The target is a type II toxin-antitoxin system RelE/ParE family toxin from Parabacteroides.

Target sequence: MAYQVKWMPNAQSQRKEILYYGLQAFGLNAARKMRESIIHMADLLERNPYMGMQEPLLSHYTYTYRSFVFHANYKLVYRVDEATYTIIVVAIWDTRREPKSLANDIDL

Starting antibody Fv, numbered sequentially along each chain: VH: QVQLQESGPGLVKPSETLSLTCSISGVSIDIFRWSWIRQSPGKGLEWIGYIYYSGNANYNPSLKSRLTISVDTSKNQFSLKITSVTAADTAVYYCASRYFFRFGAFAYWGQGTPVTVSS VL: EIVLTQSPATLSVSPGGRASLSCRASQSVSDYLSWYQQKPGQAPRLVIYGASNRITDISPRFSGSRSGTDFNLTISRMQSGDFAVYFCQQSYSLPLTFGQGTKLEIK

Structure prediction before any mutation:
Amino acid sequence: MAYQVKWMPNAQSQRKEILYYGLQAFGLNAARKMRESIIHMADLLERNPYMGMQEPLLSHYTYTYRSFVFHANYKLVYRVDEATYTIIVVAIWDTRREPKSLANDIDL
Amino acid sequence: QVQLQESGPGLVKPSETLSLTCSISGVSIDIFRWSWIRQSPGKGLEWIGYIYYSGNANYNPSLKSRLTISVDTSKNQFSLKITSVTAADTAVYYCASRYFFRFGAFAYWGQGTPVTVSS
Amino acid sequence: EIVLTQSPATLSVSPGGRASLSCRASQSVSDYLSWYQQKPGQAPRLVIYGASNRITDISPRFSGSRSGTDFNLTISRMQSGDFAVYFCQQSYSLPLTFGQGTKLEIK
């Protein structure tokens, strides 16, 4: 079955900021590489919905959340909706941040 | 060029509701975390809360029971309400944008609007 | 709640001199510490983010550093526009908190 990636609103905001941040701080080449890494990882997830590890920081919620590191300091946090064949991305997360803060910035 | 501007009444009576709006230009409200910060002579700078354009908000626990932050995406604006105000709520109120990635710094600030709580 | 303790409360420096401002966090904030400059009647302005990164257009006379939970802002060759109040602010953990400020004034 073919899965599709969907970005929840907080994750959309975070994705848009990566392009804004990368361009402002490190120039066009760094912003392009970051965008391409995100696109590549979304493509991999569409083919391998369960490749991410279960996310321990979100283990107490109704949905099973998973995460996968796609860049030196960033991971995608997502869940799989089998009823709709959808991979629901809830965050792009800087792995250097306080772990408990993850739940504050996602659409649960 | 990102610009933020606070607006609202400068004088509020005790026990009433403080209500402020921040207008955003130069960027769509669907990026950053939009924040309220206040400053008083006695307590310095105090973070109030932030909100995503989706309506997902995080509040300072010290104010949470009296506090509402809201977003109006069609107007590119977000707002602050604090109920049951006292003299302790007298301050200059700033709206600000908070990066998600640049270590969470407050990048863009409004000019600030003074609010006095006085009977 | 993470408390940021700034010292000194007031620092007097001659024009052309060097200022060193301290901010100590009550627990680790990683590099999630920012410095803001505030002049009378103005909003705070971001100077340093991520402990040591200057924002665009900030003079290299401004330098931030971190050692554990101790953070420093150094300003060399002080100019008239550098005399202001400086705040540190942590973005590591909610609630977000500010130091009480250091007033940098002409000696």

Every structure and binding outcome here is a computational prediction, not a measurement.

## Mutant 1

Heavy-chain F100, in CDR-H3, rests against target Q14, W93 and D105, and its backbone hydrogen-bonds to E17. Would F100R likely compromise the binder's hold?

Result: Yes, the predicted hold is far weaker, with no reliable bound structure. A flexible, charged arginine probably cannot replace the ring's packing.

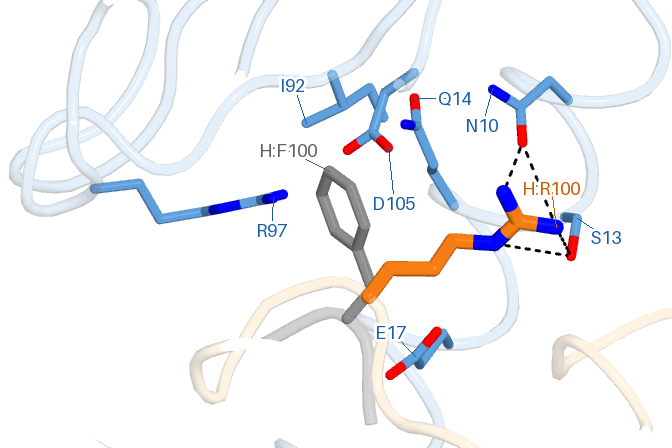
Heavy-chain F100R near target Q14, E17 and D105, with the old side chain gray, the new orange and target residues blue. Each close-up shows one of several predicted models, with close polar atoms joined by dashes; the discussion ignores those that don't recur across predictions.

## Mutant 2

Heavy-chain I31 and F32, in CDR-H1, lie against target E17 and Y20, with I31 also reaching K16. Together with F100Y at the CDR-H3 ring beside target Q14, do I31E and F32L help, hurt or do nothing?

Result: They hurt predicted binding badly, leaving the placement uncertain. Heavy-chain E31 might repel target E17, but no change is isolated.

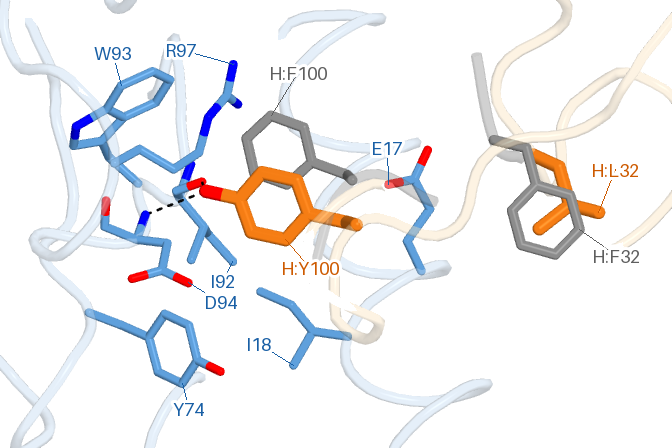
Heavy-chain F100Y and F32L near target E17, I18 and W93.

## Mutant 3

Heavy-chain D30, in CDR-H1, forms a salt bridge with target K16 and a backbone hydrogen bond to S13. With D30N, does binding go down?

Result: No, predicted binding holds steady. Asparagine keeps the backbone bond and still touches target K16, so the salt bridge seems dispensable. D30 stays.

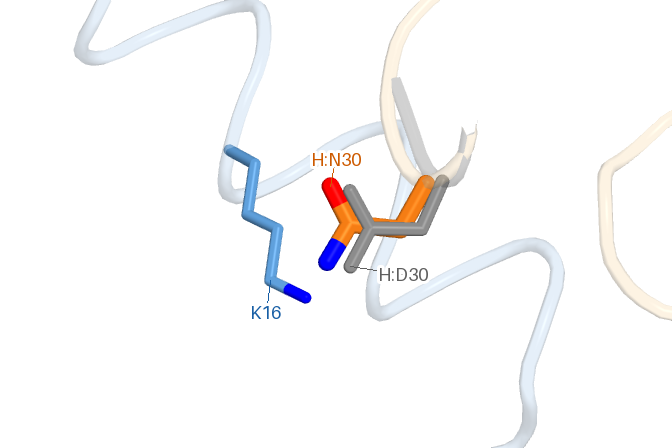
Heavy-chain D30N beside target K16.

## Mutant 4

Heavy-chain Y52, in CDR-H2, hydrogen-bonds to target Q14 and D105. In CDR-L3, light-chain Y92 touches target R97 and E98, and light-chain S93 hydrogen-bonds to E98. Do heavy-chain Y52F and light-chain Y92F and S93R make a better binder?

Result: No, a far poorer one is predicted, without a dependable pose. Losing the hydroxyl of heavy-chain Y52 is one plausible cause.

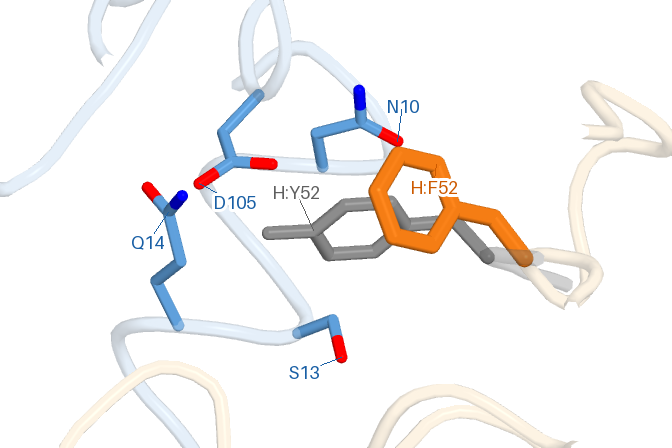
Heavy-chain Y52F among target N10, S13, Q14 and D105.

## Mutant 5

Heavy-chain D30 pairs with target K16, heavy-chain N58 (CDR-H2) bonds to the target N104 backbone, and heavy-chain R102 (CDR-H3) touches target Y21. Light-chain Y32 (CDR-L1) hydrogen-bonds to target D94. How would heavy-chain D30I, N58T and R102W with light-chain Y32L affect engagement?

Result: Predicted engagement weakens. The salt bridge and both those hydrogen bonds vanish, and heavy-chain Y52 and F100 loosen from target D105. The cost may be cumulative.

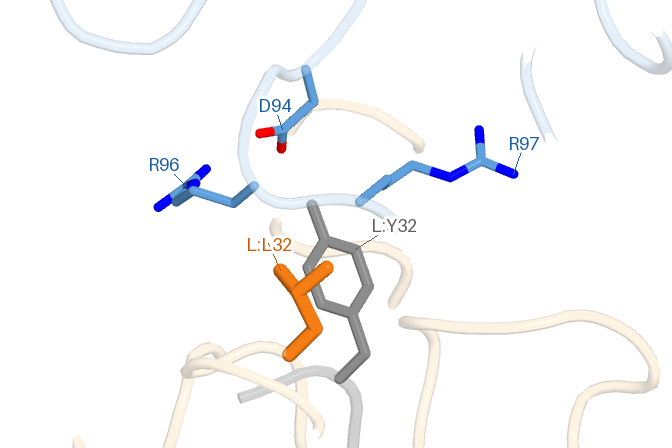
Light-chain Y32L near target D94, R96 and R97.

## Mutant 6

Heavy-chain R102 leans on target Y21. Would R102P alone likely compromise the hold?

Result: Unlikely; the predicted hold stays about the same. Proline also touches target Y21, suggesting that this contact needs no charge. The change is not kept.

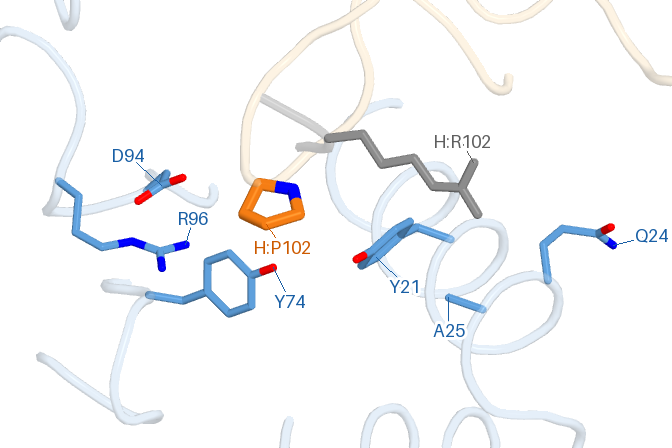
Heavy-chain R102P near target Y21, Q24 and A25.

## Mutant 7

Light-chain Y32 lies along target R96 and R97 while hydrogen-bonding to D94. How does Y32F rate: helpful, harmful or neutral?

Result: It is predicted to help, and this mutant becomes the current lead. The ring still meets both target arginines, but the bond to D94 is gone. That bond is apparently unnecessary, though the contacts do not explain the gain.

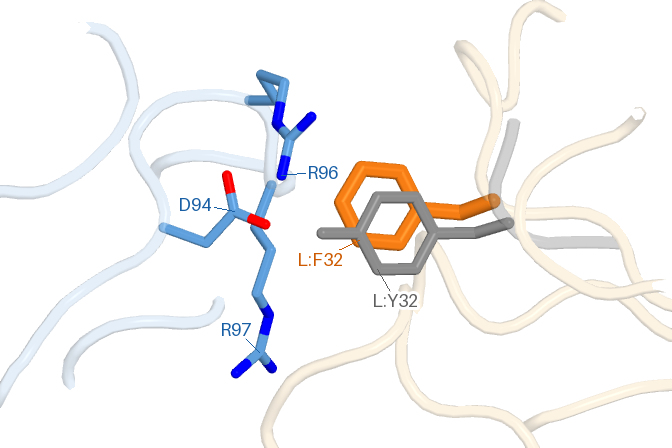
Light-chain Y32F beside target D94, R96 and R97.

## Mutant 8

Heavy-chain Y99, in CDR-H3, sits against target E17. If Y99H is introduced, does binding drop?

Result: No, computed binding stays level, and the current lead stands. Histidine hydrogen-bonds to target Y21, while CDR-H2 loses bonds to target N10 and Q14. These shifts may cancel.

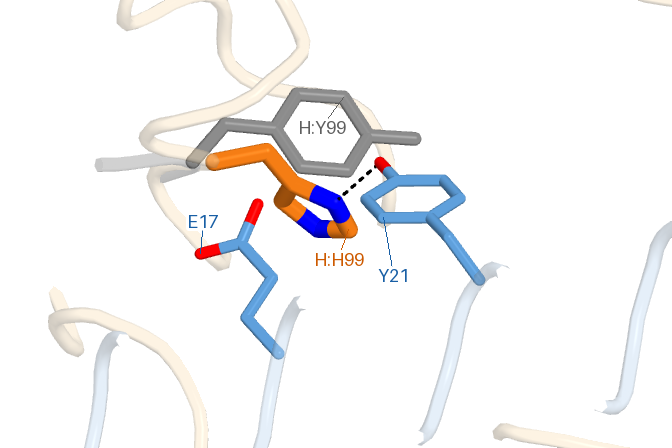
Heavy-chain Y99H near target E17 and Y21.

## Mutant 9

Heavy-chain I31 contacts target K16, E17 and Y20, heavy-chain Y52 bridges target Q14 and D105, and light-chain Y92 meets target R97 and E98. Would heavy-chain I31V and Y52R with light-chain Y92L beat the current lead?

Result: No, the mutant is predicted to be much poorer, with no trustworthy docking. Both tyrosines are replaced, as in mutant 4, so either could be responsible.

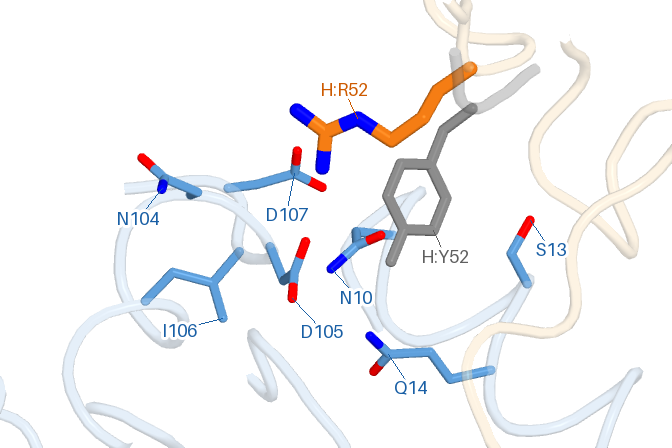
Heavy-chain Y52R near target N10, Q14 and D105.

## Mutant 10

Heavy-chain F101, in CDR-H3, nestles between target helix residues Q14, E17 and I18 and strand residues Y74 and I92. What would F101L do to engagement?

Result: It weakens modelled engagement. Leucine touches target I18, Y21 and Y74 but loses Q14, I92 and the backbone bond to E17. It probably fills this hydrophobic site less fully than the ring.

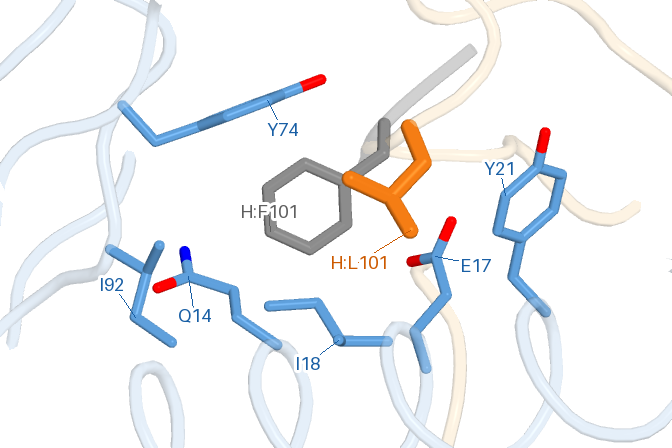
Heavy-chain F101L among target I18, Y21, Y74 and I92.

## Mutant 11

In CDR-H3, heavy-chain Y99 touches target E17, heavy-chain R102 touches target Y21, and heavy-chain A107 makes no lasting contact. Light-chain S30, in CDR-L1, grazes target R96. Would heavy-chain Y99H, R102P and A107G with light-chain S30N compromise the hold?

Result: Unlikely; the predicted hold tightens, and the current lead now carries all four. Heavy-chain P102 meets target F26, while light-chain N30 and Y92 bond to the backbones of target R96 and E98. Y99H and R102P were each neutral alone, so the gain may come from the other changes or the combination.

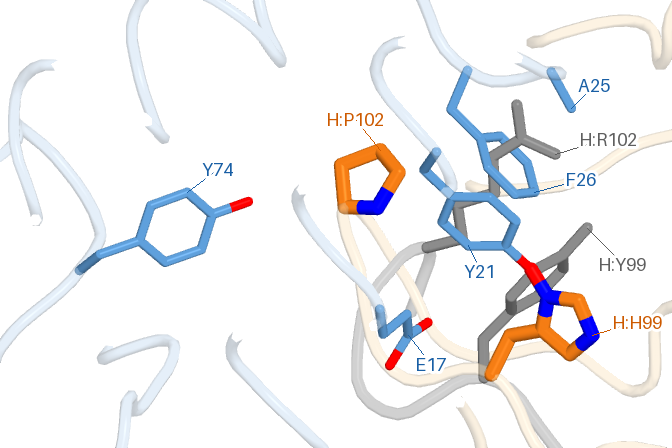
Heavy-chain R102P and Y99H near target E17, Y21 and F26.

## Mutant 12

Heavy-chain Y52 bonds to target Q14 and D105, heavy-chain F101 sits by target I18, and heavy-chain Y108 (CDR-H3) bonds to target Y20. Light-chain F32 covers target D94, R96 and R97. Do heavy-chain Y52N, F101V and Y108W with light-chain F32D help, hurt or make no difference?

Result: They hurt severely in the prediction, and no convincing complex emerges. Valine is even smaller than the leucine of mutant 10, but the other changes may share the blame.

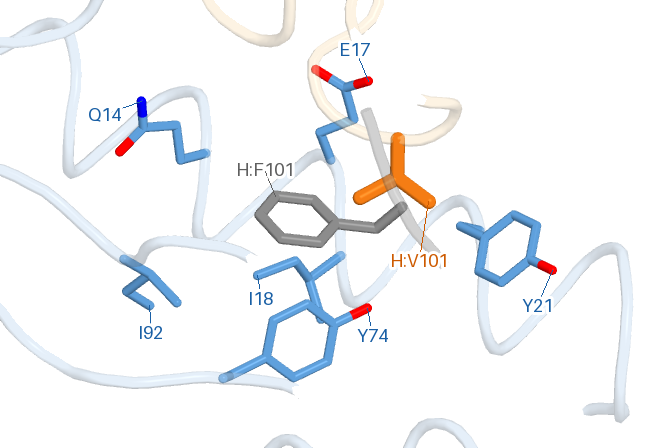
Heavy-chain F101V among target I18, Y74 and I92.

## Mutant 13

Heavy-chain N56, in CDR-H2, hydrogen-bonds to target N10 and D107. Light-chain F32 lies against target D94, R96 and R97, while light-chain N53 (CDR-L2) has no steady contact. With heavy-chain N56Y and light-chain F32E and N53I, does binding go down?

Result: No, predicted binding goes up, making this the current lead. Heavy-chain Y56 spreads across target N10 and D105 to D107, bonding to the N104 and I106 backbones. Light-chain E32 forms a salt bridge with target R97 and bonds to the E98 backbone. Broader packing and charge pairing could both contribute; neither is tested alone.

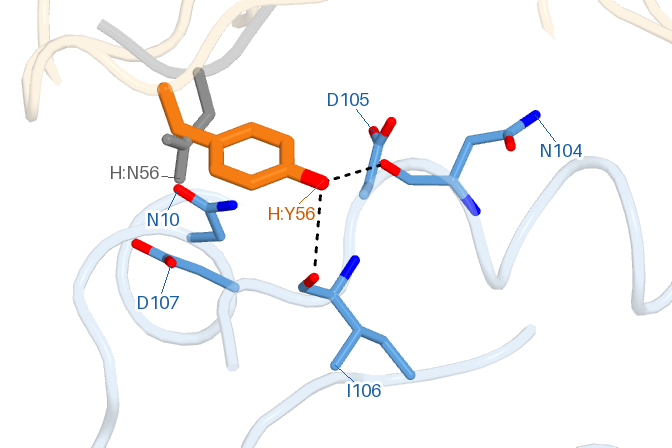
Heavy-chain N56Y near target N10 and N104 to D107.

## Mutant 14

Heavy-chain F100 now contacts target Q14, L102 and D105, with backbone bonds to E17 and R97. Does F100R make a better binder in this setting?

Result: No, it is predicted to be far poorer. Arginine gains a salt bridge with target E17 and hydrogen bonds to N10 and S13, but leaves L102 and D105. Heavy-chain Y50 also loses target D105. Polar bonds evidently cannot make up for the ring.

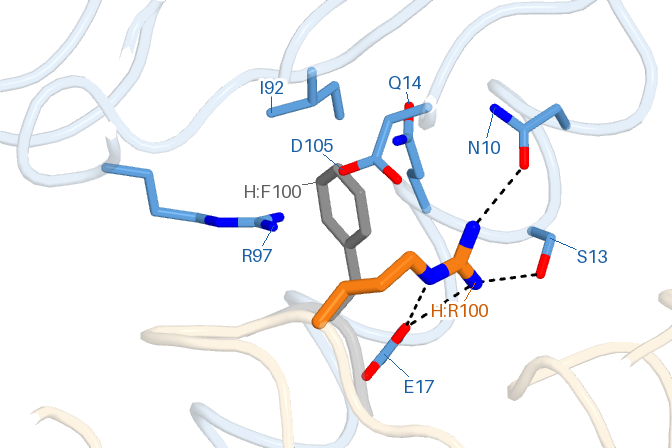
Heavy-chain F100R near target N10, S13, E17 and D105.

## Mutant 15

Heavy-chain F32 touches target E17 and Y20, heavy-chain F101 fills the site by target I18 and I92, and light-chain framework residue Y49 brushes target Y21. How would heavy-chain F32L and F101Y with light-chain Y49K alter engagement?

Result: Predicted engagement weakens sharply. Light-chain K49 bonds to target Y21, but heavy-chain L32 loses target E17, and heavy-chain Y101 keeps only target Y74 while gaining D94. Its hydroxyl may suit the hydrophobic site poorly, though this is not isolated.

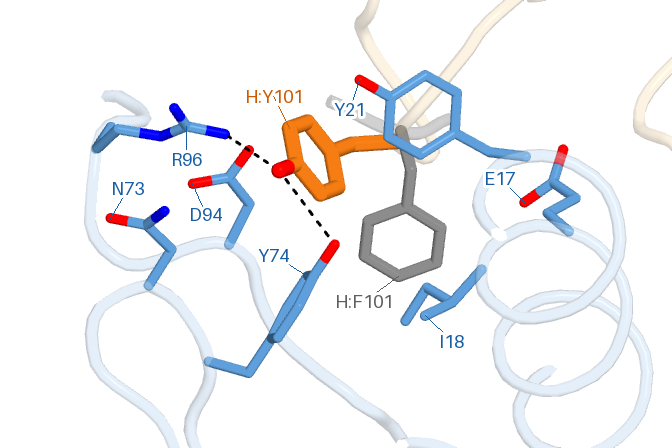
Heavy-chain F101Y near target I18, Y74 and D94.

## Mutant 16

Heavy-chain Y52 bonds to target Q14 and D105. In CDR-H3, heavy-chain H99 skims target E17, and heavy-chain F103 lies against target R96 and R97. Light-chain Y92 bonds to target E98. Would heavy-chain Y52N, H99K and F103E with light-chain Y92R compromise the hold?

Result: Yes, the modelled hold is far weaker. Heavy-chain K99 and E103 form salt bridges with target E17 and R97, but E103 also nears the like-charged target D105. Heavy-chain N52 bonds only to target N10, and light-chain R92 loses target E98. The lost aromatic contacts probably outweigh the new charge pairs.

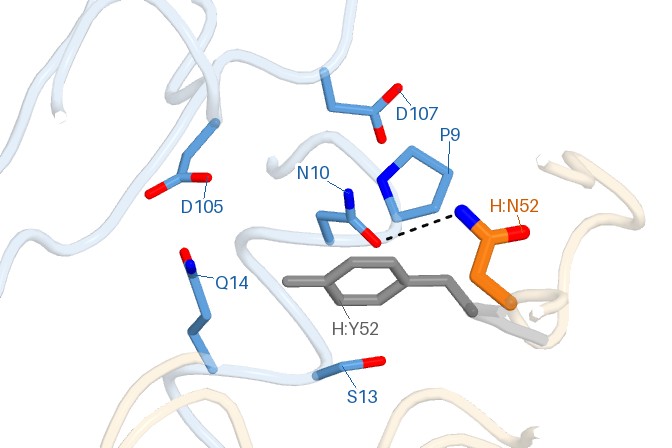
Heavy-chain Y52N near target N10, Q14 and D105.

## Mutant 17

Heavy-chain I31 and F100 contact the target helix around E17, and heavy-chain F103 meets target R96 and R97. The backbone of light-chain S91 (CDR-L3) bonds to target R97. Are heavy-chain I31P, F100R and F103R with light-chain S91T helpful, harmful or neutral?

Result: They are predicted to be very harmful, and the bound position is unresolved. F100R alone could account for this, and heavy-chain R103 may also repel the target arginines.

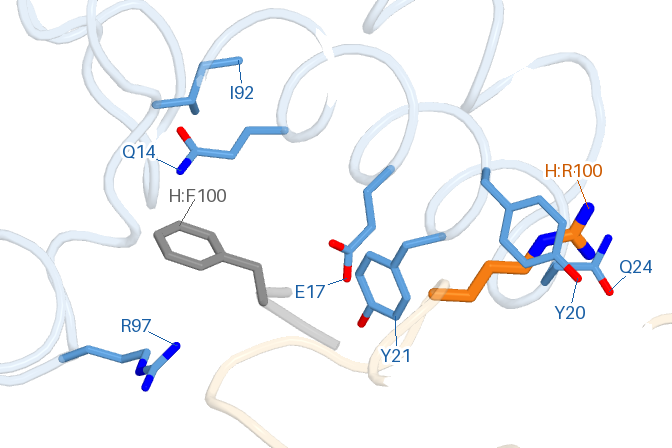
Heavy-chain F100R, laid onto the earlier design's pose, near target Q14, E17 and R97.

## Mutant 18

Heavy-chain H99 makes only glancing contact with target E17. If H99Y restores the starting residue, does binding go down?

Result: Yes, predicted binding drops steeply. Tyrosine makes the same glancing contact, but heavy-chain Y52 loses its bond to target D105, and light-chain E32 nears the like-charged target D94. Direct contacts do not explain the drop. Since the two residues were equivalent in mutant 8, the effect likely depends on the changes adopted since.

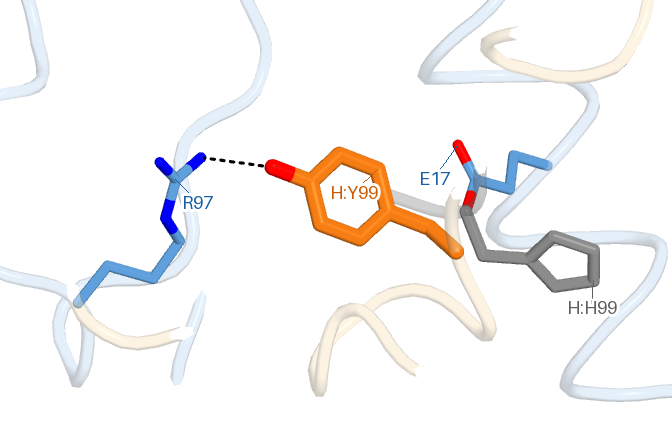
Heavy-chain H99Y near target E17 and R97.

## What the predictions favor

The best design is mutant 13, predicted to bind far better than the start, with a confidently modelled interface. It carries heavy-chain N56Y, Y99H, R102P and A107G and light-chain S30N, Y32E and N53I.

Final sequence: VH: QVQLQESGPGLVKPSETLSLTCSISGVSIDIFRWSWIRQSPGKGLEWIGYIYYSGYANYNPSLKSRLTISVDTSKNQFSLKITSVTAADTAVYYCASRHFFPFGAFGYWGQGTPVTVSS VL: EIVLTQSPATLSVSPGGRASLSCRASQSVNDELSWYQQKPGQAPRLVIYGASIRITDISPRFSGSRSGTDFNLTISRMQSGDFAVYFCQQSYSLPLTFGQGTKLEIK

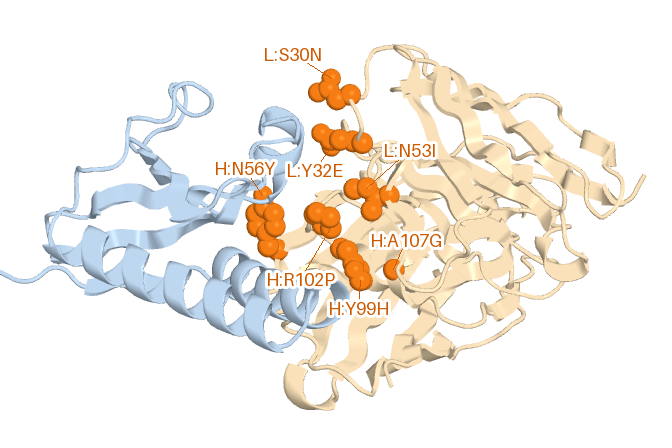
The final complex, with the target pale blue, the binder pale orange and side chains that differ from the start as orange spheres.

The predictions favor phenylalanine at heavy-chain 100, against target Q14 and D105, and at heavy-chain 101, between target I18, Y74 and I92. Histidine is preferred at heavy-chain 99 in the final setting. Heavy-chain D30, I31 and F32 line the target helix, although the charge at 30 appears optional.

Evidence from combined changes also supports tyrosines at heavy-chain 52 and 56, which offer both packing and hydrogen bonds around target N10 and D105. At the target's R96 to E98 loop, it supports heavy-chain F103, light-chain Y92 and light-chain E32, with phenylalanine also outperforming tyrosine at that last position.

The models argue against arginine at heavy-chain 100, smaller side chains at heavy-chain 101 and, less certainly, any replacement of heavy-chain Y52. New salt bridges do not rescue predicted binding when they cost the central aromatic contacts.